# Shaping a nanobody against an iron-sulfur cluster assembly protein

The target was an iron-sulfur cluster assembly accessory protein from Mariprofundus, or possibly one domain of it. The site combined an N-terminal loop, a short helix with neighbouring strand residues, and a loop toward the C-terminus.

Target sequence: MDRQIDIELTEAAIARVHKLVSDAGKAGLSLAVRPAGCSGLEYVMDLADAAKESDLVQSYDGFDLYVDAESYASALTGLKLDFQQDALSSAFVYHNPNQEGACGCGESFSVK

Starting nanobody: EVQLVESGGGLVQPGGSLTLSCAASGSISNFILMAWYRQAPGKKRELVAGISIRGIPFYMDSVKGRFTISRDNAKNSVYLQMNSLRAEDTAVYYCAATDKYKLGVMYWGQGTLVTVSS

Structure prediction before any mutation:
Amino acid sequence: MDRQIDIELTEAAIARVHKLVSDAGKAGLSLAVRPAGCSGLEYVMDLADAAKESDLVQSYDGFDLYVDAESYASALTGLKLDFQQDALSSAFVYHNPNQEGACGCGESFSVK
Amino acid sequence: EVQLVESGGGLVQPGGSLTLSCAASGSISNFILMAWYRQAPGKKRELVAGISIRGIPFYMDSVKGRFTISRDNAKNSVYLQMNSLRAEDTAVYYCAATDKYKLGVMYWGQGTLVTVSS
């Protein structure tokens, strides 16, 4: 709670994460990126019991968000995480200002 | 293309203070993050602190409480106030910024040396 990071979760994303962590008996959501594709990155989203030493932490009602600090600095600052569900699909949606000029490959992030 | 120029490095005694500056030669309105990294001899470059375009800072645990990052938009500059310096803070300090057009790519300055020694 004495840390503040520039990542926003929408109400829909908060509700979805809360359900996921509650169902799994975990404490929070871990977020990072790793290399993928030609010059792109992929999001690594996982449930976790605690922050790692290198994590930045943002608290929410019912869970914590743990963000790998190197991933935050290089790729996740300013991220808005949404969750969209319609008749055809449901998925987390990443609105990432670091991607607005996307690499020439045109690759999107994939969630694992 | 944006160029980042660090200044303010030097020799300082343990317990002393030093302010590093990083000036950008282009528009900083496109930087999502500006950050300081450092590299000590024989070690990997490591993140020290950063500040988002919205003015939200973060600090790695090794410097939290001793270093303060700030941003002056009118001067296109980012500052690192370093207090209570220790020998292990000796490193080349690099200013870095993220390019909104290339995910995961950072622009880097040439670095400024900070030596903490009696």
């Amino acid at each position: 709670m004495d840390r503040q990071i520039d990542i926003e979760l929408t109400e829909a994303a908060i509700a979805r994460v809360h359900k996921l962590v509650s169902d799994a008996g975990k404490a929070g959501l871990s977020l990072a990126v790793r290399p993928a594709g030609c010059s792109g990155l992929e999001y690594v989203m996982d449930l976790a019991d605690a922050a790692k030493e290198s994590d930045l932490v943002q608290s929410y009602d019912g869970f914590d968000l743990y963000v790998d600090a190197e991933s935050y600095a290089s790729a996740l600052t300013g991220l808005k995480l949404d969750f969209q569900q319609d008749a055809l699909s449901s998925a987390f949606v990443y609105h990432n200002p670091n991607q607005e000029g996307a690499c020439g490959c045109g690759e999107s992030f994939s969630v694992k | 293309e944006v160029q980042l120029v660090e200044s303010g490095g030097g020799l300082v005694q343990p317990g002393g203070s030093l302010t590093l500056s990083c000036a950008a030669s282009g528009s900083i309105s496109n930087f999502i993050l500006m950050a300081w990294y450092r590299q000590a001899p024989g070690k990997k470059r490591e993140l020290v602190a950063g500040i988002s375009i919205r003015g939200i800072p973060f600090y790695m645990d090794s410097v939290k409480g001793r270093f303060t990052i700030s941003r002056d938009n009118a001067k296109n500059s980012v500052y690192l106030q370093m207090n209570s310096l220790r020998a292990e803070d000796t490193a080349v300090y690099y200013c870095a910024a993220t390019d909104k057009y290339k995910l995961g790519v950072m622009y880097w300055g040439q670095g400024t040396l900070v030596t903490v020694s009696s």

Every structure and binding outcome here was computed, not measured. Numbering is sequential along each chain and follows no antibody scheme. Each trial mutated the best nanobody so far, the incumbent.

## CDR3 and the edge of CDR2

Trial 1 combined P57Y, K100R and Y101H. Pro57 had only grazed target Gln4, Lys100 target Pro97, Asn98 and Glu100, and Tyr101 target Gly101. Predicted binding was improved, and this became the incumbent. Arg100 and His101 both lay lightly against the target's Pro97 loop, while Tyr57 still grazed Gln4. Such faint contacts did not explain the gain.

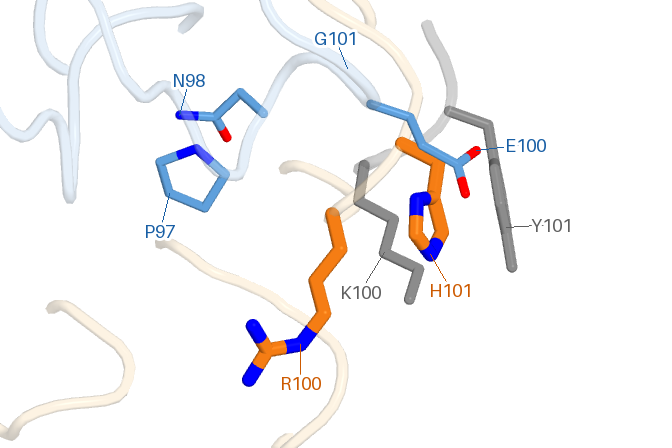
K100R and Y101H near target Pro97, Asn98 and Glu100, with old side chains gray, new ones orange and target residues blue. The close-ups each come from a single predicted structure, whose polar contacts are dashed; some don't hold up in repeat predictions, and the text doesn't count them.

Trial 2 paired R54Y with G104L. Arg54 had formed a salt bridge with target Asp6, and Gly104 a backbone hydrogen bond with target Ser74. Predicted affinity was far lower, and no reliable pose emerged. Tyrosine lacks the complementary charge, and leucine may have crowded a close backbone approach.

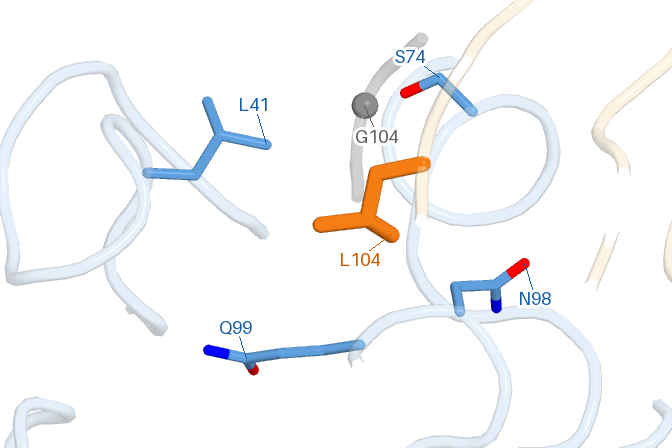
G104L overlaid on the earlier pose, near target Leu41, Ser74 and Asn98.

In trial 3, T98G and R100W replaced a threonine resting on target Ser74 and an arginine skimming the target's Pro97 loop. The variant came out far behind in the prediction and could not be placed confidently. Glycine may have loosened CDR3, or tryptophan may have been too bulky.

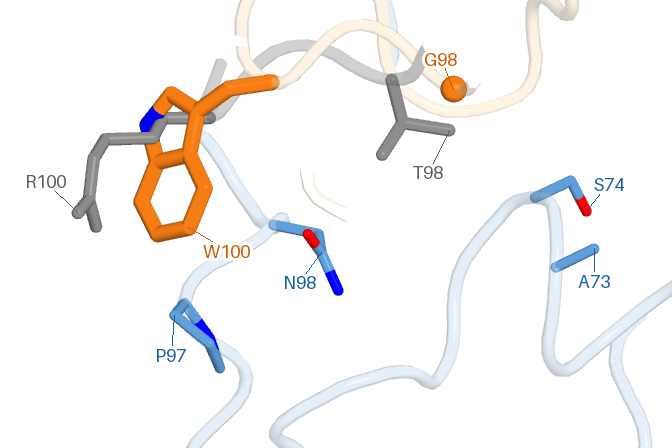
R100W and T98G near target Ser74, Pro97 and Asn98.

Trial 4 introduced I32L and L103P. Ile32 had touched target Thr77 and Pro97; Leu103 had contacted target Leu41, Ala75, Asn98 and Gln99, with a backbone hydrogen bond to Asn98. The predicted effect was positive, and both mutations were kept. Leu32 additionally reached target Asn98, whereas Pro103, lacking an amide hydrogen, retained only packing against that residue. Binder Leu47 also left target Ala73. A better CDR1 fit or a stiffer CDR3 may have outweighed the losses.

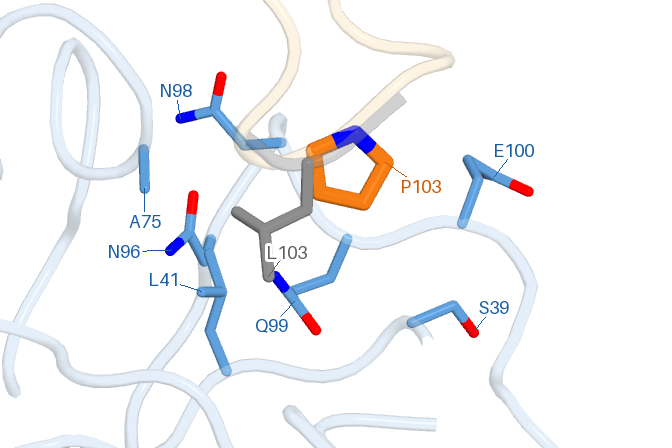
L103P near target Leu41, Ala75, Asn98 and Gln99.

## CDR2 and CDR1, from the N-terminal loop to the helix

Trial 5 made R54D, I56K and F58Q. Arg54 had paired with target Asp6, Ile56 had lain along target Arg3 through Asp6, and Phe58 had met target Gln4, Leu56 and Tyr72. Predicted binding was sharply reduced, with no dependable pose. Likely causes were repulsion between the two aspartates and lost hydrophobic packing.

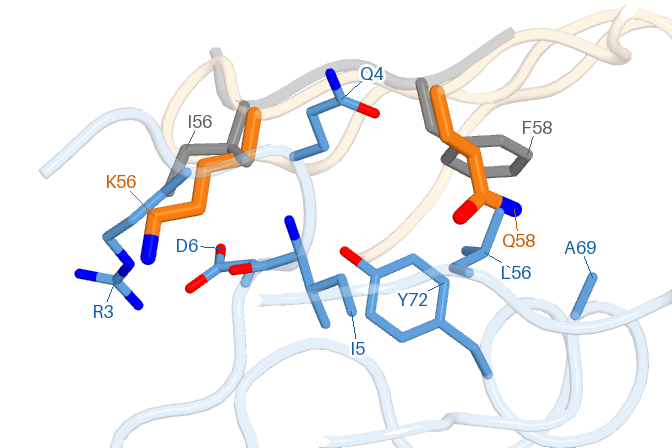
I56K and F58Q overlaid on the earlier pose, near target Ile5, Leu56 and Tyr72.

Trial 6 tried L32Q and F58W, where Leu32 had touched target Thr77, Pro97 and Asn98, and Phe58 target Gln4, Leu56 and Tyr72. The pair was predicted to be very harmful. Gln32 held only target Thr77, hydrogen-bonding to its backbone, and Trp58 only target Leu56. Framework contacts with target Ala69 and Glu70 also disappeared, suggesting that the larger ring may have displaced the binder from the helix.

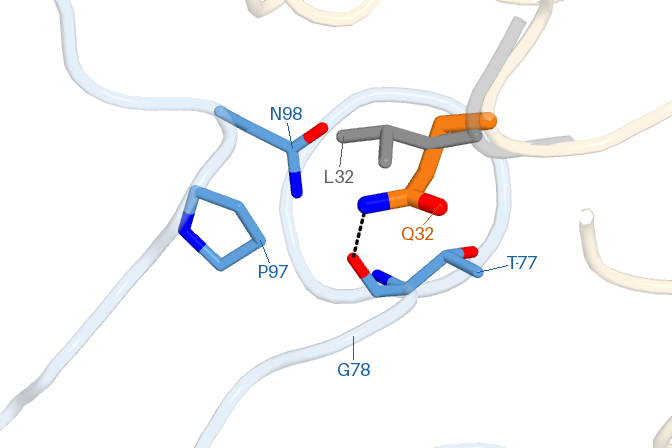
L32Q near target Thr77, Pro97 and Asn98.

## CDR3 between the helix and the Pro97 loop

Trial 7 brought P103Y, G104Q and M106V. Pro103 had touched target Asn98, Gly104 had hydrogen-bonded to target Ser74, and Met106 had covered target Ala73 and Ser74. Predicted affinity was lower. Tyr103 made a backbone hydrogen bond to target Asn98, but Gln104 and Val106 had no steady contacts. As in trial 2, a side chain at binder position 104 may have obstructed the approach to Ser74.

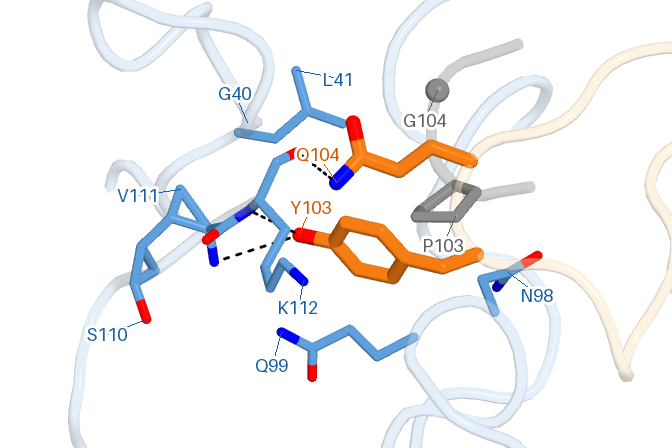
P103Y and G104Q near target Leu41, Asn98 and Gln99.

Trial 8 used T98D and R100F, replacing the threonine against target Ser74 and the arginine brushing the target's Pro97 loop. The predicted effect was strongly negative, leaving the pose uncertain. Partly burying a carboxylate could have been costly, as could losing a positive charge near target Glu100.

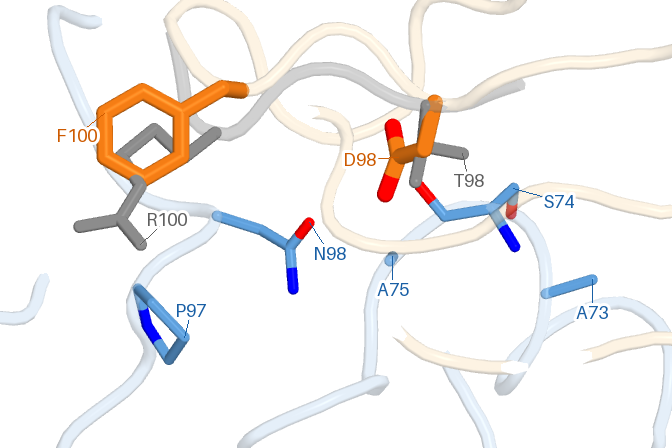
R100F and T98D overlaid on the earlier pose, near target Ser74, Pro97 and Asn98.

Trial 9 combined L32N, R100K and M106Q. Leu32 had spanned target Thr77, Pro97 and Asn98, Arg100 had skimmed the latter two, and Met106 had rested on the target helix. The design came out behind in the prediction. Asn32 hydrogen-bonded to target Asn98 but left Pro97, Lys100 just brushed Pro97, and Gln106 had no steady partner. CDR3 gained backbone hydrogen bonds, which perhaps could not repay the loss of leucine's nonpolar packing.

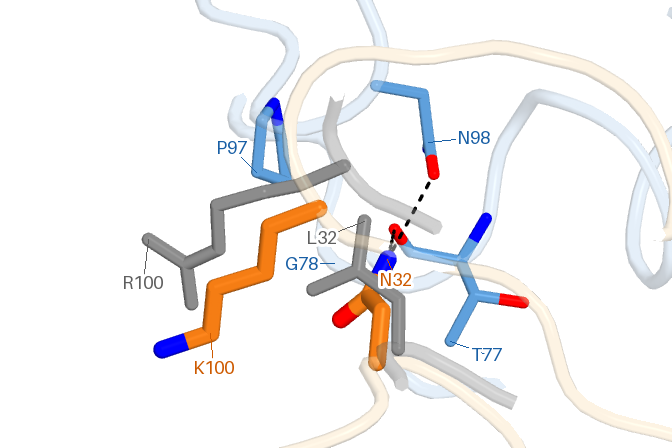
L32N and R100K near target Thr77, Pro97 and Asn98.

## CDR1 and its neighbouring loops

Trial 10 made L32R, R54T and I56V. Leu32 had contacted target Thr77, Pro97 and Asn98, while Arg54 and Ile56 had held the target's N-terminal loop. Predicted binding was greatly reduced. Arg32 kept the same neighbours, now hydrogen-bonding to Asn98. Thr54 offered target Asp6 a hydrogen bond instead of a salt bridge, and Val56 no longer reached target Arg3. A weaker CDR2 grip was a plausible cause.

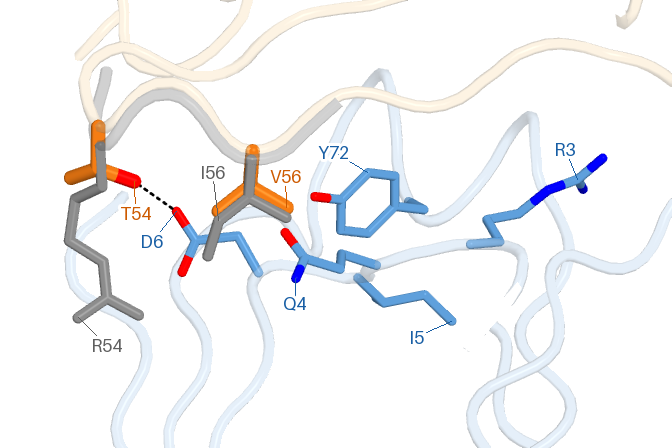
I56V and R54T near target Arg3, Gln4, Ile5 and Asp6.

In trial 11, L32T and L33I altered adjacent leucines. Both had touched target Thr77, with Leu32 also on target Pro97 and Asn98, and Leu33 on target Ala73. Predicted affinity was much lower, and no convincing pose formed. Both replacements branch at the beta carbon, which may have crowded the CDR1 backbone.

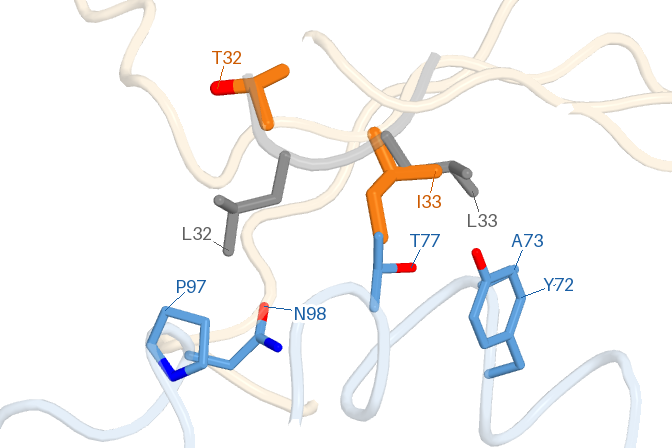
L33I and L32T overlaid on the earlier pose, near target Ala73, Thr77 and Pro97.

Trial 12 paired L33W with M106A. Leu33 had lain against target Ala73 and Thr77, and Met106 against target Ala73 and Ser74. This was predicted to be severely harmful, with no trustworthy placement. Tryptophan was probably too large for the space against the helix, although its effect was not isolated.

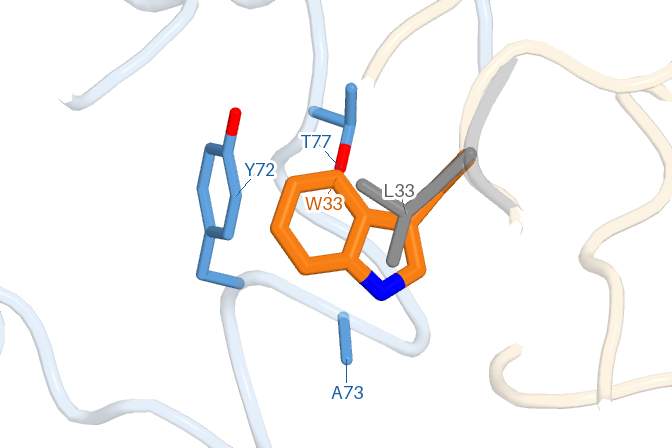
L33W overlaid on the earlier pose, near target Tyr72, Ala73 and Thr77.

Trial 13 introduced L32V, Y57I and T98I. Leu32 had met target Thr77, Pro97 and Asn98, Tyr57 had grazed target Gln4, and Thr98 had touched target Ser74. The variant fell far behind in the prediction, its pose unresolved. Valine may have lacked leucine's reach, or isoleucine may have fitted poorly in the smaller, polar threonine's place.

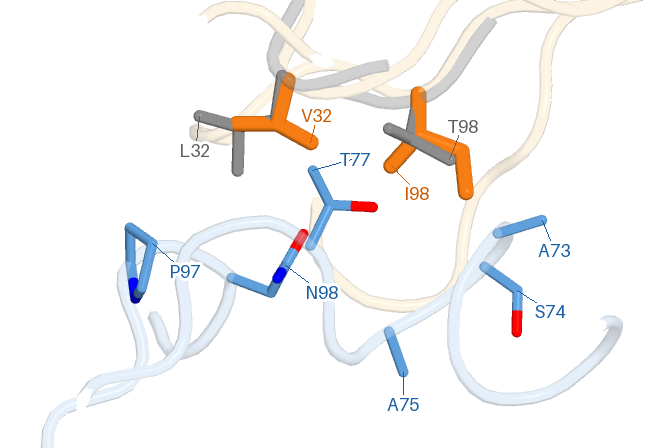
L32V and T98I overlaid on the earlier pose, near target Ser74, Thr77 and Pro97.

## The flanks of CDR3 and nearby positions

Trial 14 tried I53A and M106K. Ile53 had made no steady contact, whereas Met106 had sat on target Ala73 and Ser74. Predicted affinity was higher, making this the incumbent. Neither new residue steadily touched the target. Elsewhere, binder Leu47 regained target Ala73, Pro103 reached target Leu41, and Lys102 formed a backbone hydrogen bond with target Asn98, though Tyr37 lost its bond to target Glu70. The benefit may have come indirectly, through a small reseating of the binder.

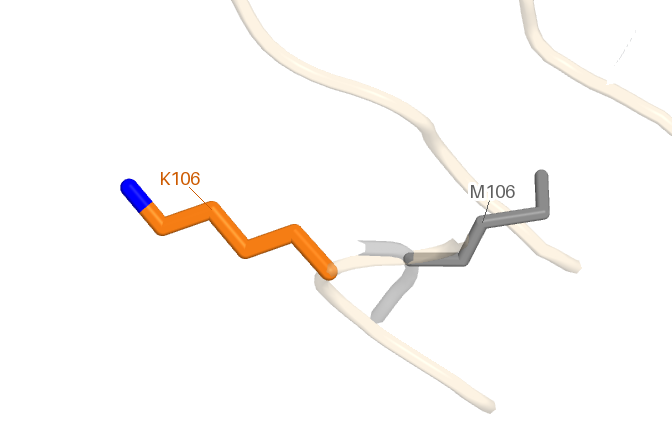
M106K, with the old binder overlaid on the new pose and no target residue close enough to draw.

Trial 15 made T98R, D99F and R100F. Thr98 had brushed target Ala73 and Asn98, Asp99 had grazed Asn98 too, and Arg100 had rested on target Pro97. The predicted effect was strongly negative. The binder adopted a different pose, with Phe100 on target Val111 and Lys112 and no steady partners for Arg98 or Phe99. These substitutions probably reshaped CDR3.

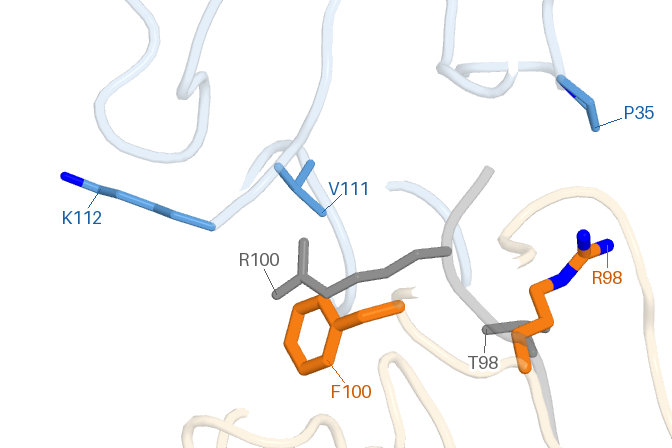
R100F and T98R near target Pro35, Val111 and Lys112, with the old binder overlaid on the new pose.

Trial 16 combined L32P, A53I and R100K. Leu32 had touched target Pro97 and Asn98, Arg100 had shared Pro97, and Ala53 had no steady partner. Predicted binding was greatly reduced, without a credible pose. Proline may have distorted CDR1, and the other mutations reversed parts of earlier successful combinations.

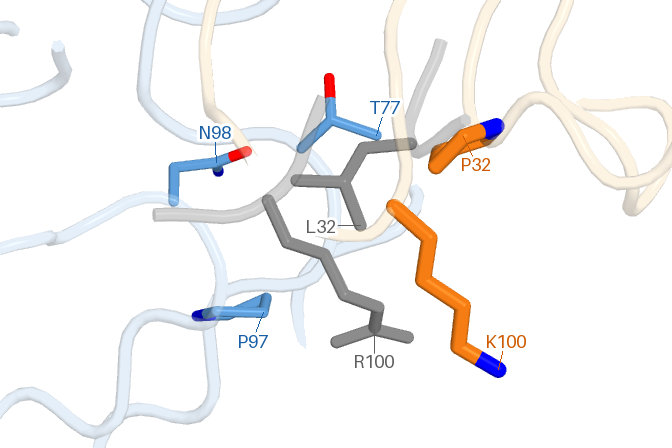
L32P and R100K near target Thr77, Pro97 and Asn98.

Trial 17 applied L32N and R100K to residues that had both lain against target Pro97, with Leu32 also on target Asn98. The pair came out far behind in the prediction. Asn32 still touched Pro97 and hydrogen-bonded to Asn98, but Lys100 only skimmed that loop. As in trial 9, a new hydrogen bond apparently could not replace what leucine and arginine had supplied.

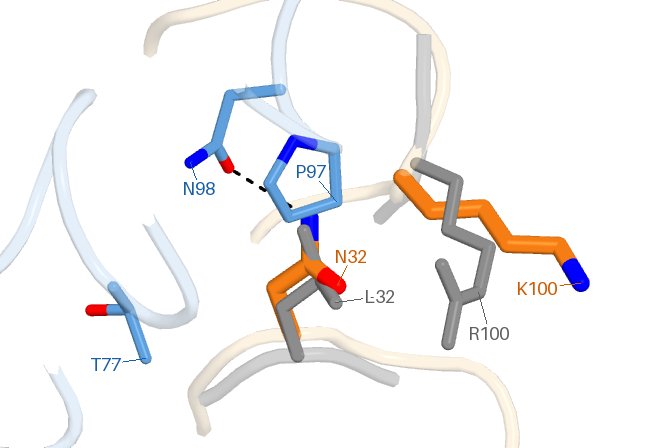
L32N and R100K beside target Thr77, Pro97 and Asn98.

## The whole interface

The best design came from trial 14 and carried I32L, I53A, P57Y, K100R, Y101H, L103P and M106K. Its predicted affinity was far higher than that of the starting nanobody, and its interface was modelled with moderate confidence.

Final nanobody: EVQLVESGGGLVQPGGSLTLSCAASGSISNFLLMAWYRQAPGKKRELVAGISARGIYFYMDSVKGRFTISRDNAKNSVYLQMNSLRAEDTAVYYCAATDRHKPGVKYWGQGTLVTVSS

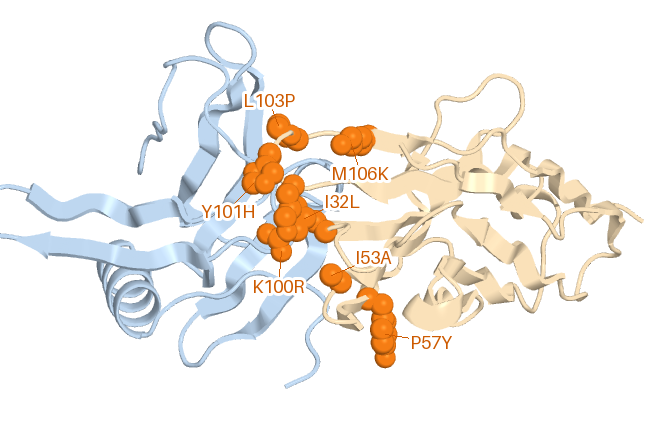
The final complex, with the target pale blue, the binder pale orange and side chains that differ from the start as orange spheres.

Because mutations always came in groups, preferences at single positions remain inferences. At the target's N-terminal loop, the predictions favored binder Ser52 and positively charged Arg54 against target Asp6, with hydrophobic Ile56 alongside. Around the helix they favored nonpolar binder residues: Phe58 on target Leu56 and Tyr72, Leu33 on target Ala73 and Thr77, and framework Leu47 and Met60 on target Ala69.

At the target's Pro97 loop they favored binder Leu32, Arg100 and Pro103, with backbone hydrogen bonds from His101 and Lys102. Near target Ser74 they favored keeping the binder's small Thr98 and Gly104. The predictions disfavored combinations that removed the charge at binder position 54, put tryptophan at 33 or 58, added a side chain at 104, placed an aromatic ring at 100, or exchanged Leu32 for a polar or shorter residue.